The difficulty with this site is that it is two surfaces in one. The target, a DUF1885 family protein from Bacillales Family X. Incertae Sedis, offers a greasy patch across its strands (Phe6, Leu61, Tyr63, Leu78, Val84, Ile87, Leu122), but charged residues are scattered around it: Arg8, Lys58, Asp59, Asp85 and Asp96. A binder has to bury the first group without leaving the second unsatisfied.

Target sequence: MPKSAFVRWTPKGDETVDLATLKAALEAYREKLAKTGEQLGWDYAHYAFPYRIEEKEKDGLPYLELVGHDPVMYRRLLMTAQTVDGIGVVQITLPDDATQGDSNKANELARYLARHYQAELLLFNGRVQYFTVGKK

The binder is a nanobody, numbered here straight along the chain rather than by an antibody scheme.

Starting binder sequence: QVQLVESGGGLVQAGGSLRLSCAASGFTFRPFKTYWYRQAPGKEREWVAAIDLLVDSTEYADSVKGRFTISRDNAKNTVYLQMNSLKPEDTAVYYCYVEAARRYWGQGTQVTVSA

Here is the predicted structure of the unmutated complex.
């Protein structure tokens, strides 16, 4: 059974909630990991962010597919972004063919995105975490 | 905004069939997993079926496997529950549910299965 986590927040003023801004947030995370790799002298980002990001569409619904570099270890994750009732919603989906590696990275990415958006995070196991502390 | 409206319930004899509908307005089902729940008098609300529309995945409670089928018509923004080989123990109010910006529940539709 596929599982999803939800990152939910009230967008600021003119904040845009779409795949482009979501992809930019993920690329910013990858850049942070790449800077760590430069300090360590190896390609840390390749292993710590083990996906390429592809923009796809299903039945008119645009989404991101994070496709694993090594499909034995990391197969794929899916993400969508939209506004519902004035709330920004990023949905992160682990498909039925997801690996344990995908599950671990999905939880890591869910927490990163929740911090990035200063959001409420509904985790894959149904627990809720709040990253709204420090919001003024 | 967001509304979920169930329809298609009614009275049916054991062994019969019904098709429930859940129509959404104010949002599109497509990215969001949609569930059917039911609640019999004096009992806790229980999960029946789910459909994940991004990955084309369906799941059923053991008590309804092989008898119930969840499906979707994206053009009508509607999710269906086809209920076949109905039993008296299927008698309940059936609810459509979506997790998205928050928890969205429909009003429910009554299904009564006579012996």
């Amino acid at each position: 059974m596929p599982k999803s986590a939800f990152v939910r927040w009230t967008p600021k003023g003119d904040e845009t909630v779409d795949l482009a801004t979501l992809k930019a947030a993920l690329e910013a995370y990858r850049e942070k990991l790449a800077k760590t790799g430069e300090q360590l002298g190896w390609d840390y980002a390749h292993y710590a962010f083990p996906y390429r990001i592809e923009e796809k569409e299903k039945d008119g619904l645009p989404y991101l597919e994070l496709v694993g570099h090594d499909p034995v270890m990391y197969r794929r994750l899916l993400m969508t972004a939209q506004t519902v009732d004035g709330i920004g919603v990023v949905q992160i989906t682990l498909p039925d063919d997801a690996t344990q590696g995908d599950s671990n990275k999905a939880n890591e990415l869910a927490r990163y995105l929740a911090r990035h958006y200063q959001a409420e995070l509904l985790l894959f196991n149904g627990r809720v975490q709040y990253f709204t502390v420090g919001k003024k | 905004q967001v509304q979920l409206v169930e329809s298609g319930g009614g009275l049916v004899q054991a062994g019969g069939s019904l098709r429930l509908s859940c129509a959404a307005s104010g949002f599109t089902f497509r990215p969001f997993k949609t569930y059917w729940y039911r609640q019999a008098p004096g009992k806790e609300r229980e999960w029946v079926a789910a459909i994940d529309l991004l990955v084309d995945s369906t799941e059923y409670a053991d008590s309804v496997k092989g008898r119930f089928t969840i499906s979707r018509d994206n053009a009508k923004n509607t999710v269906y529950l086809q209920m076949n080989s109905l039993k008296p123990e299927d008698t309940a109010v059936y609810y459509c549910y979506v997790e998205a910006a928050r928890r969205y529940w429909g009003q429910g539709t009554q299904v009564t299965v006579s012996a």

In the starting model, the binder's Phe32 and Leu54 covered greasy parts of the target, while its Asp56 and Glu99 formed salt bridges with the target's Lys58 and Arg8. Structures and binding effects alike are computed estimates here, and only experiments could confirm them. Each mutant below was compared with the baseline, meaning the best design up to that point.

The first mutant was p.Leu53Tyr/p.Ser57Tyr, both in CDR2. Leu53 made only slight contact with the target's Lys58, and Ser57 sat against the target's Pro2. The binder bearing this pair was predicted to engage the target more tightly than the baseline did, so both tyrosines were carried forward. In the model, Tyr53 lay against the target's Lys58 and Asp59, with a side-chain hydrogen bond to Asp59 and a backbone one to Lys58. Tyr57 covered the target's Met1 and Pro2. Tyrosine can be both greasy and polar, which probably suits this mixed edge, though the pair alone can't say which replacement mattered.

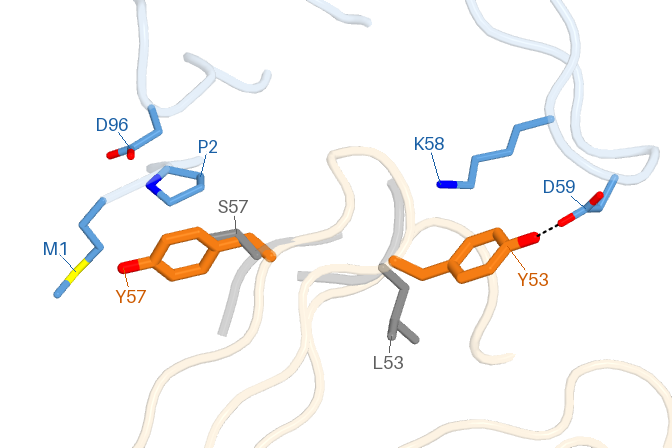
Close-up of p.Leu53Tyr/p.Ser57Tyr, with the old side chains in gray, the new ones in orange and the target's Met1, Pro2, Lys58, Asp59 and Asp96 in blue. Throughout, dashed lines are the polar contacts of just the one model drawn; the text follows the consensus of the predictions, so the two can differ.

Next came p.Tyr53Glu, which swapped the new aromatic ring, and its contacts with the target's Lys58 and Asp59, for a negative charge. Bearing this replacement, the binder was predicted to bind with about the same strength, and the baseline kept Tyr53. That is odd on contacts alone, because Glu53 only grazed the target's Lys58 and the hydrogen bonds disappeared. Attraction between opposite charges may have made up some of the difference.

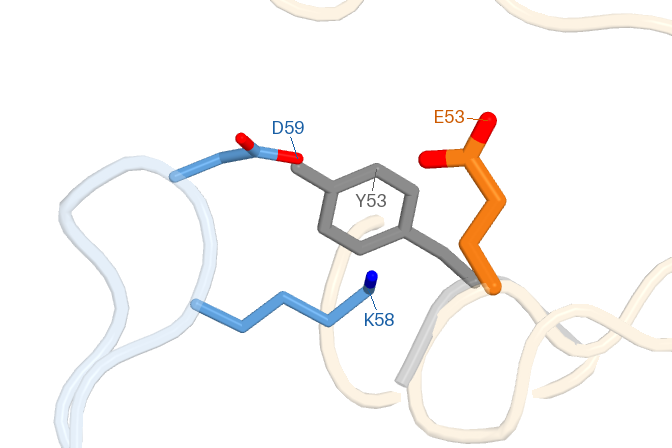
Close-up of p.Tyr53Glu beside the target's Lys58 and Asp59.

p.Ala100Asp moved to CDR3, where Ala100 used its backbone to hydrogen-bond the target's Arg8 and had only a small side chain to accommodate. The predicted outcome was a large loss of affinity, so the alanine stayed. Asp100 could not be placed with confidence in the model. An acid near Arg8 might sound attractive, but the binder's Glu99 already paired with that arginine, and a second negative charge next door probably cost more than it returned.

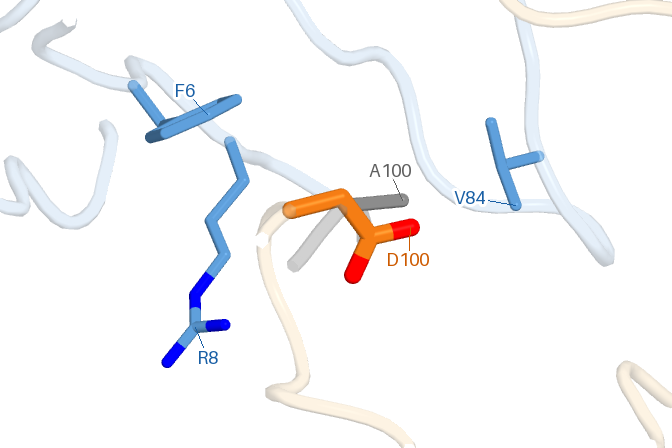
Close-up of p.Ala100Asp with the target's Phe6, Arg8 and Val84.

p.Leu54Tyr tested the middle of CDR2. Leu54 sat on the target's Tyr63 and Leu78, in a greasy part of the site. With tyrosine there, the binder's grip on the target was predicted to be much looser, and Leu54 was retained. The new ring actually touched more of the target, adding Leu61 and Thr80 to the two residues leucine had covered, while the binder's Pro31 lost its contact with Thr80. More contact was evidently not enough; the likely trouble is a larger, more polar side chain where a compact greasy one had fitted.

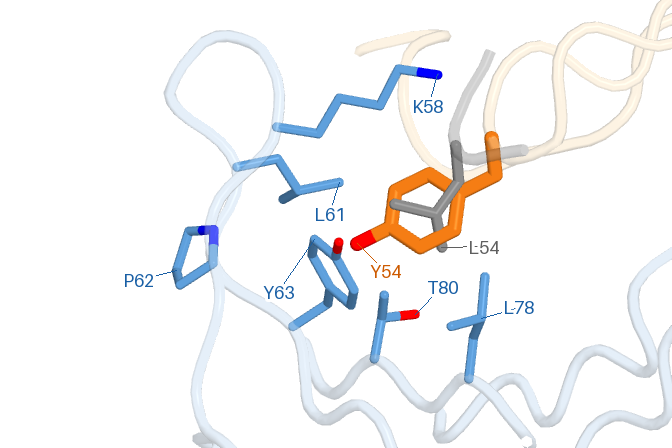
Close-up of p.Leu54Tyr with the target's Lys58, Leu61, Pro62, Tyr63, Leu78 and Thr80.

p.Asp56Glu/p.Tyr104Ala paired a longer acid in CDR2 with the removal of an aromatic ring in CDR3. Asp56 made a salt bridge with the target's Lys58, and Tyr104 hydrogen-bonded the target's Asp85. This binder was predicted to engage the target far less tightly than the baseline did, and neither replacement was kept. Neither new side chain had a trustworthy position in the model. Alanine cannot make the side-chain hydrogen bond that tyrosine made, which is a plausible cause, but this mutant by itself doesn't separate the two changes.

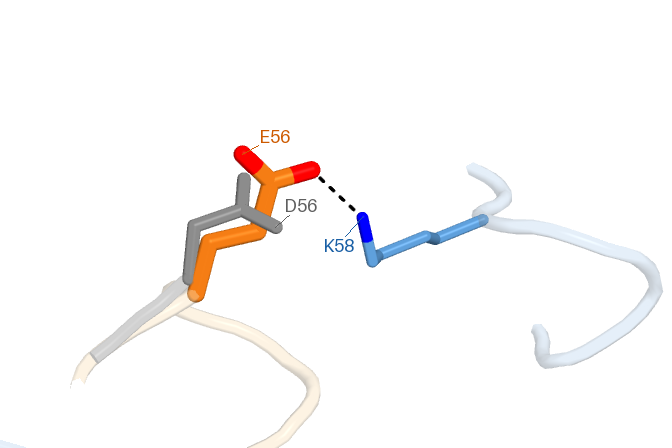
Close-up of p.Asp56Glu, one of the two replacements, with the target's Lys58.

p.Asp56Ser/p.Ala100Trp altered the same salt bridge to the target's Lys58, this time along with the small CDR3 residue whose backbone bonded the target's Arg8. Bearing both, the binder was predicted to bind the target much less strongly, and the baseline stood. Ser56 still hydrogen-bonded Lys58, and Leu54 gained a backbone hydrogen bond to it. Trp100 lay on the target's Val84, but the backbone bond to Arg8 was gone, and the binder's Pro31 and Phe32 each lost a contact. Tryptophan is very bulky for a spot that had held alanine, so crowding is a reasonable guess, with the lost charge at 56 as a possible contributor.

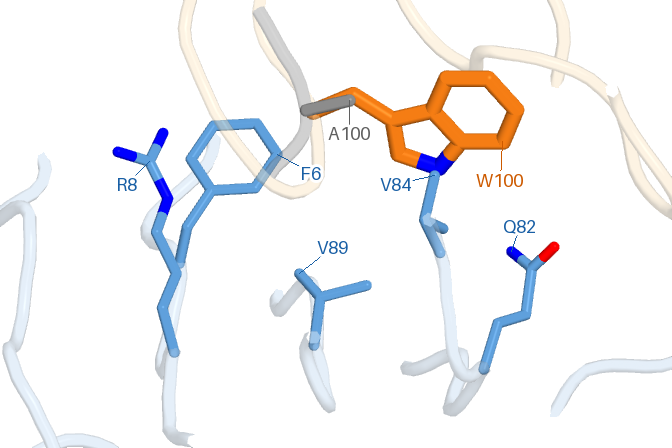
Close-up of p.Ala100Trp, one of the two replacements, with the target's Phe6, Arg8, Gln82, Val84 and Val89.

p.Arg30Ser/p.Tyr57Ser trimmed two large side chains. Arg30, in CDR1, hydrogen-bonded the backbone of the target's Asp59 and lay on Leu61; Tyr57 covered the target's Met1 and Pro2. For this mutant the predicted outcome was essentially no change in affinity, so Arg30 and Tyr57 stayed in the baseline. Ser30 still touched Leu61 and Ser57 still touched Pro2. Elsewhere, the binder's Val2 gained a backbone hydrogen bond to the target's Asp85, and Pro31 reached Gln82. Those small gains may have offset what was lost, or neither large side chain was contributing much.

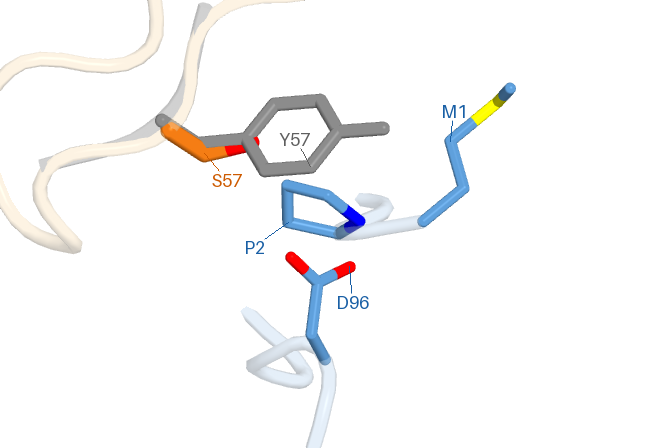
Close-up of p.Tyr57Ser, one of the two replacements, with the target's Met1, Pro2 and Asp96.

p.Asp56Glu then appeared alone, which makes it a useful control for the earlier pair with p.Tyr104Ala. The old Asp56 again formed the salt bridge with the target's Lys58. The binder's grip was predicted to stay about as it was, and Asp56 remained in the baseline. Glu56 kept the salt bridge and also lay along Lys58, so the negative charge seems to matter more than its exact reach. It also means the big predicted loss in the earlier pair came from p.Tyr104Ala, or from combining the two, rather than from the longer acid alone.

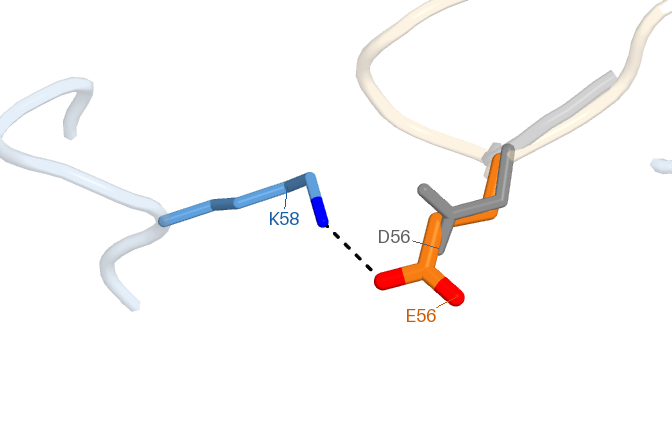
Close-up of p.Asp56Glu on its own, with the target's Lys58.

p.Phe29Leu changed a CDR1 residue that had no steady contact with the target. The binder bearing it was predicted to engage the target more tightly than the baseline did, and Leu29 was carried forward. Leu29 made no steady target contact either; the one recorded gain was the neighboring Pro31 touching the target's Gln82. The contacts don't really explain the improvement. A smaller greasy residue may have let the loop settle slightly differently, but that is only a guess.

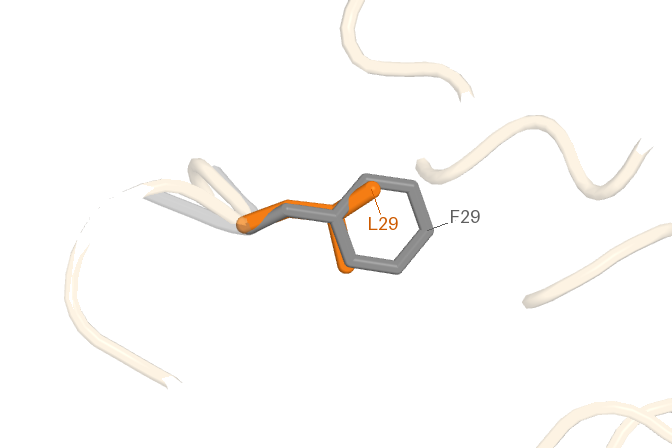
Close-up of p.Phe29Leu, where no target residue is close enough to be drawn.

p.Tyr57Lys/p.Tyr104Trp replaced two tyrosines. By now Tyr57 touched the target's Met1, Pro2 and Asp96, while Tyr104 lay on Val84 and hydrogen-bonded Asp85. With both replaced, the binder was predicted to bind the target much less strongly, and both tyrosines stayed. Lys57 did gain a salt bridge with Asp96, and Trp104 kept its contact with Val84. However, the hydrogen bond to Asp85 was lost, and the binder's Glu99 no longer touched Phe6. The missing bond is a likely part of the cost, although the two changes were never separated.

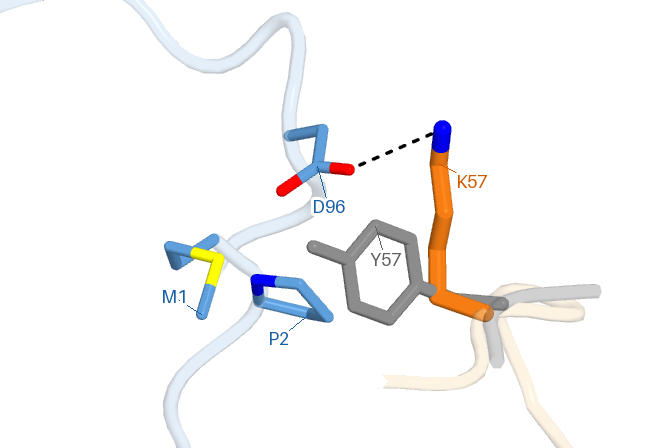
Close-up of p.Tyr57Lys, one of the two replacements, with the target's Met1, Pro2 and Asp96.

p.Phe32Leu/p.Ala100Gly shaved down two positions at once. Phe32, in CDR1, was buried against the target's Phe6, Gln82 and Val84, and Ala100 made its usual backbone bond to Arg8. The predicted outcome was a large loss of affinity, so the baseline was unchanged. Neither Leu32 nor Gly100 settled into a confident position. Leucine is greasy but lacks the broad aromatic face of phenylalanine, and glycine makes a loop more flexible; either could have hurt, and this mutant can't apportion the blame.

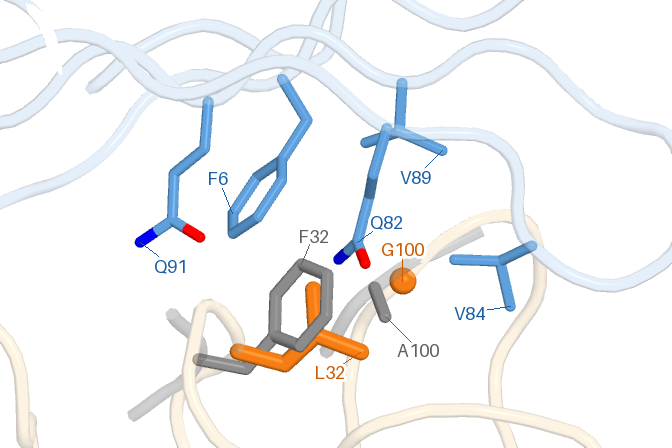
Close-up of p.Phe32Leu/p.Ala100Gly with the target's Phe6, Gln82, Val84, Val89 and Gln91.

p.Phe27Ser/p.Phe32Pro removed two CDR1 aromatics, Phe27 from the target's Val84 and Phe32 from Phe6, Gln82 and Val84. The binder's grip was predicted to loosen greatly, and both phenylalanines were kept. Ser27 had no steady target contact, and Pro32 touched only Gln91. Leu29 picked up Val84, and new backbone hydrogen bonds formed from Val2 to Asp85 and from Arg30 to Gln82, but Pro31 dropped its contacts with Leu61, Thr80 and Gln82. Losing so much greasy surface is the simplest explanation.

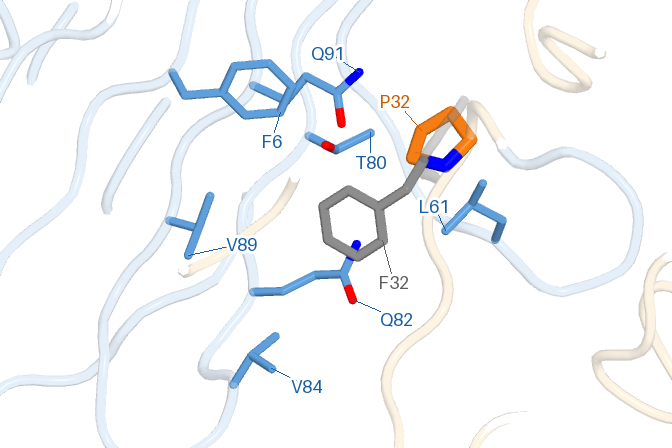
Close-up of p.Phe32Pro, one of the two replacements, with the target's Phe6, Leu61, Thr80, Gln82, Val84, Val89 and Gln91.

p.Leu54Tyr/p.Glu59Leu brought back the tyrosine at 54, where leucine lay on the target's Tyr63 and Leu78, and also replaced Glu59, which touched the target's Met1. This binder was predicted to engage the target far less tightly than the baseline did, so nothing was carried forward. Neither new side chain was confidently placed. The result agrees with the earlier p.Leu54Tyr mutant, where the larger polar ring appeared to suit the greasy spot poorly; it says little about position 59.

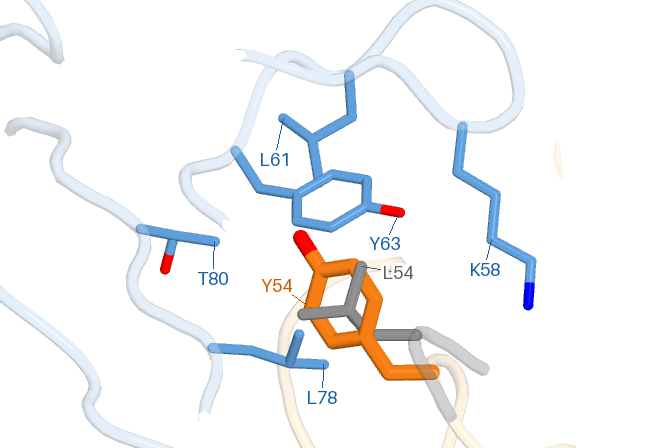
Close-up of p.Leu54Tyr, one of the two replacements, with the target's Lys58, Leu61, Tyr63, Leu78 and Thr80.

p.Tyr53Leu restored the original residue at 53, giving up the tyrosine that contacted and hydrogen-bonded the target's Lys58 and Asp59. Bearing it, the binder was predicted to bind the target less strongly, a plain loss rather than a dramatic one, and Tyr53 stayed. Leu53 merely brushed Lys58, and Pro31 lost its contact with Gln82. Leucine has no polar group to offer these charged neighbors, whereas tyrosine and glutamate both do.

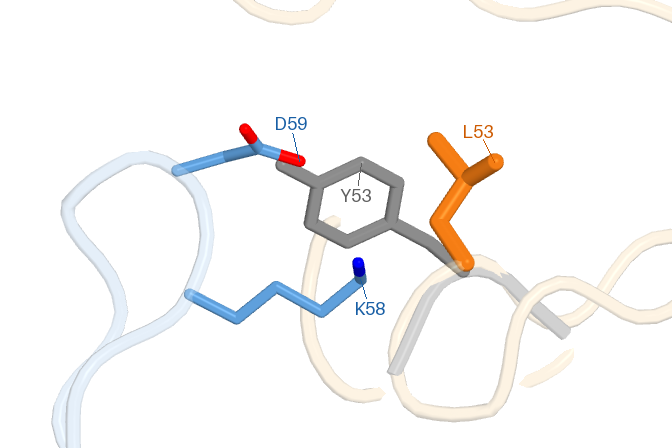
Close-up of p.Tyr53Leu with the target's Lys58 and Asp59.

p.Pro31Phe put a large aromatic in CDR1 in place of a proline that touched the target's Leu61, Thr80 and Gln82 and made a backbone hydrogen bond to Gln91. For this mutant the predicted outcome was roughly unchanged affinity, and Pro31 remained. Phe31 kept the backbone bond and the contacts with Leu61 and Gln82, trading Thr80 for Pro62. With so much of the interaction preserved, a near-tie makes sense.

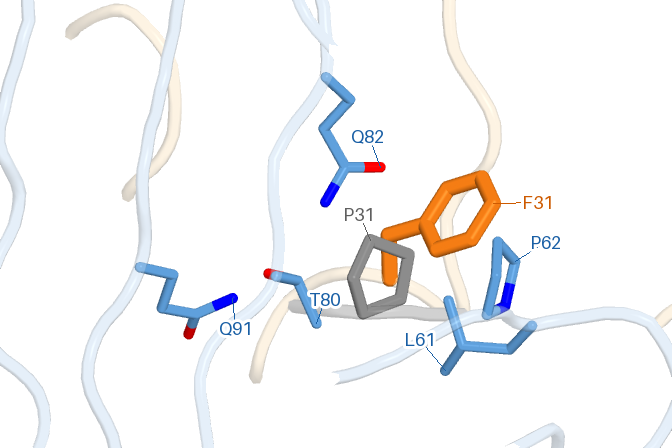
Close-up of p.Pro31Phe with the target's Leu61, Pro62, Thr80, Gln82 and Gln91.

The last mutant was p.Arg30Pro/p.Lys33Ala. Arg30 hydrogen-bonded the backbone of the target's Asp59 and lay on Leu61, while Lys33 only skimmed Met1, Pro2 and Gln91. With both replaced, the binder's grip on the target was predicted to tighten, so both entered the baseline. Pro30 made only light contact with Leu61 and Gln82, and Ala33 made no steady contact. Nearby, though, Asp52 met the target's Pro2, and Tyr53 gained a side-chain hydrogen bond to the backbone of Lys58 and a contact with Leu61, while no longer lying against Asp59. A stiffer loop from the proline is one possible reason, but the pair was never split.

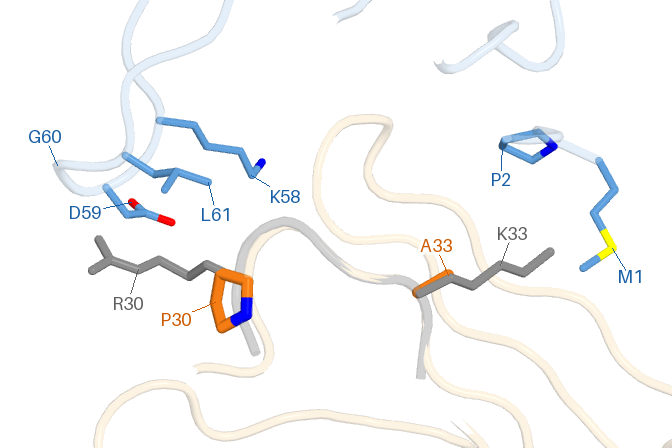
Close-up of p.Arg30Pro/p.Lys33Ala with the target's Met1, Pro2, Lys58, Asp59, Gly60 and Leu61.

That mutant was the best overall, and its predicted advantage over the starting binder was large. It carries p.Phe29Leu/p.Arg30Pro/p.Lys33Ala/p.Leu53Tyr/p.Ser57Tyr.

Final binder sequence: QVQLVESGGGLVQAGGSLRLSCAASGFTLPPFATYWYRQAPGKEREWVAAIDYLVDYTEYADSVKGRFTISRDNAKNTVYLQMNSLKPEDTAVYYCYVEAARRYWGQGTQVTVSA

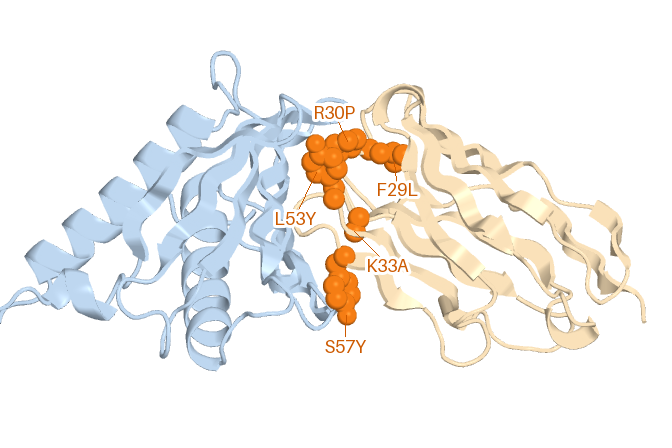
The whole final complex, with the target in pale blue, the binder in pale orange and the side chains that differ from the start as orange spheres.

So what does this target want from a binder? The predictions favor a compact greasy residue at 54, where leucine held up and tyrosine did badly with or without a second change. They favor an acid at 56 facing the target's Lys58, with aspartate and glutamate about equal. At 53, a side chain with a polar group looks better than leucine, whether tyrosine or glutamate. Position 100 seems to want to stay alanine: aspartate alone was costly, and tryptophan and glycine both appeared in poor pairs. Phe32 and Tyr104 also look worth keeping, the first for its greasy aromatic surface and the second for its hydrogen bond to the target's Asp85, though the evidence comes from paired changes.

Other positions are more forgiving or less certain. Position 31 tolerated proline or phenylalanine. Tyr57 is in the best design, but serine there, together with p.Arg30Ser, cost essentially nothing. The gains from Leu29 and from the Pro30/Ala33 pair suggest that CDR1 residues with little direct contact can still matter. Glu99 and Ala101 hold the target's Arg8 in the final model but were never varied, so their importance is inferred from contacts alone. The main things to avoid, on these predictions, are bulk or extra charge at 100, a polar ring at 54, and judging a replacement simply by how much of the target it touches.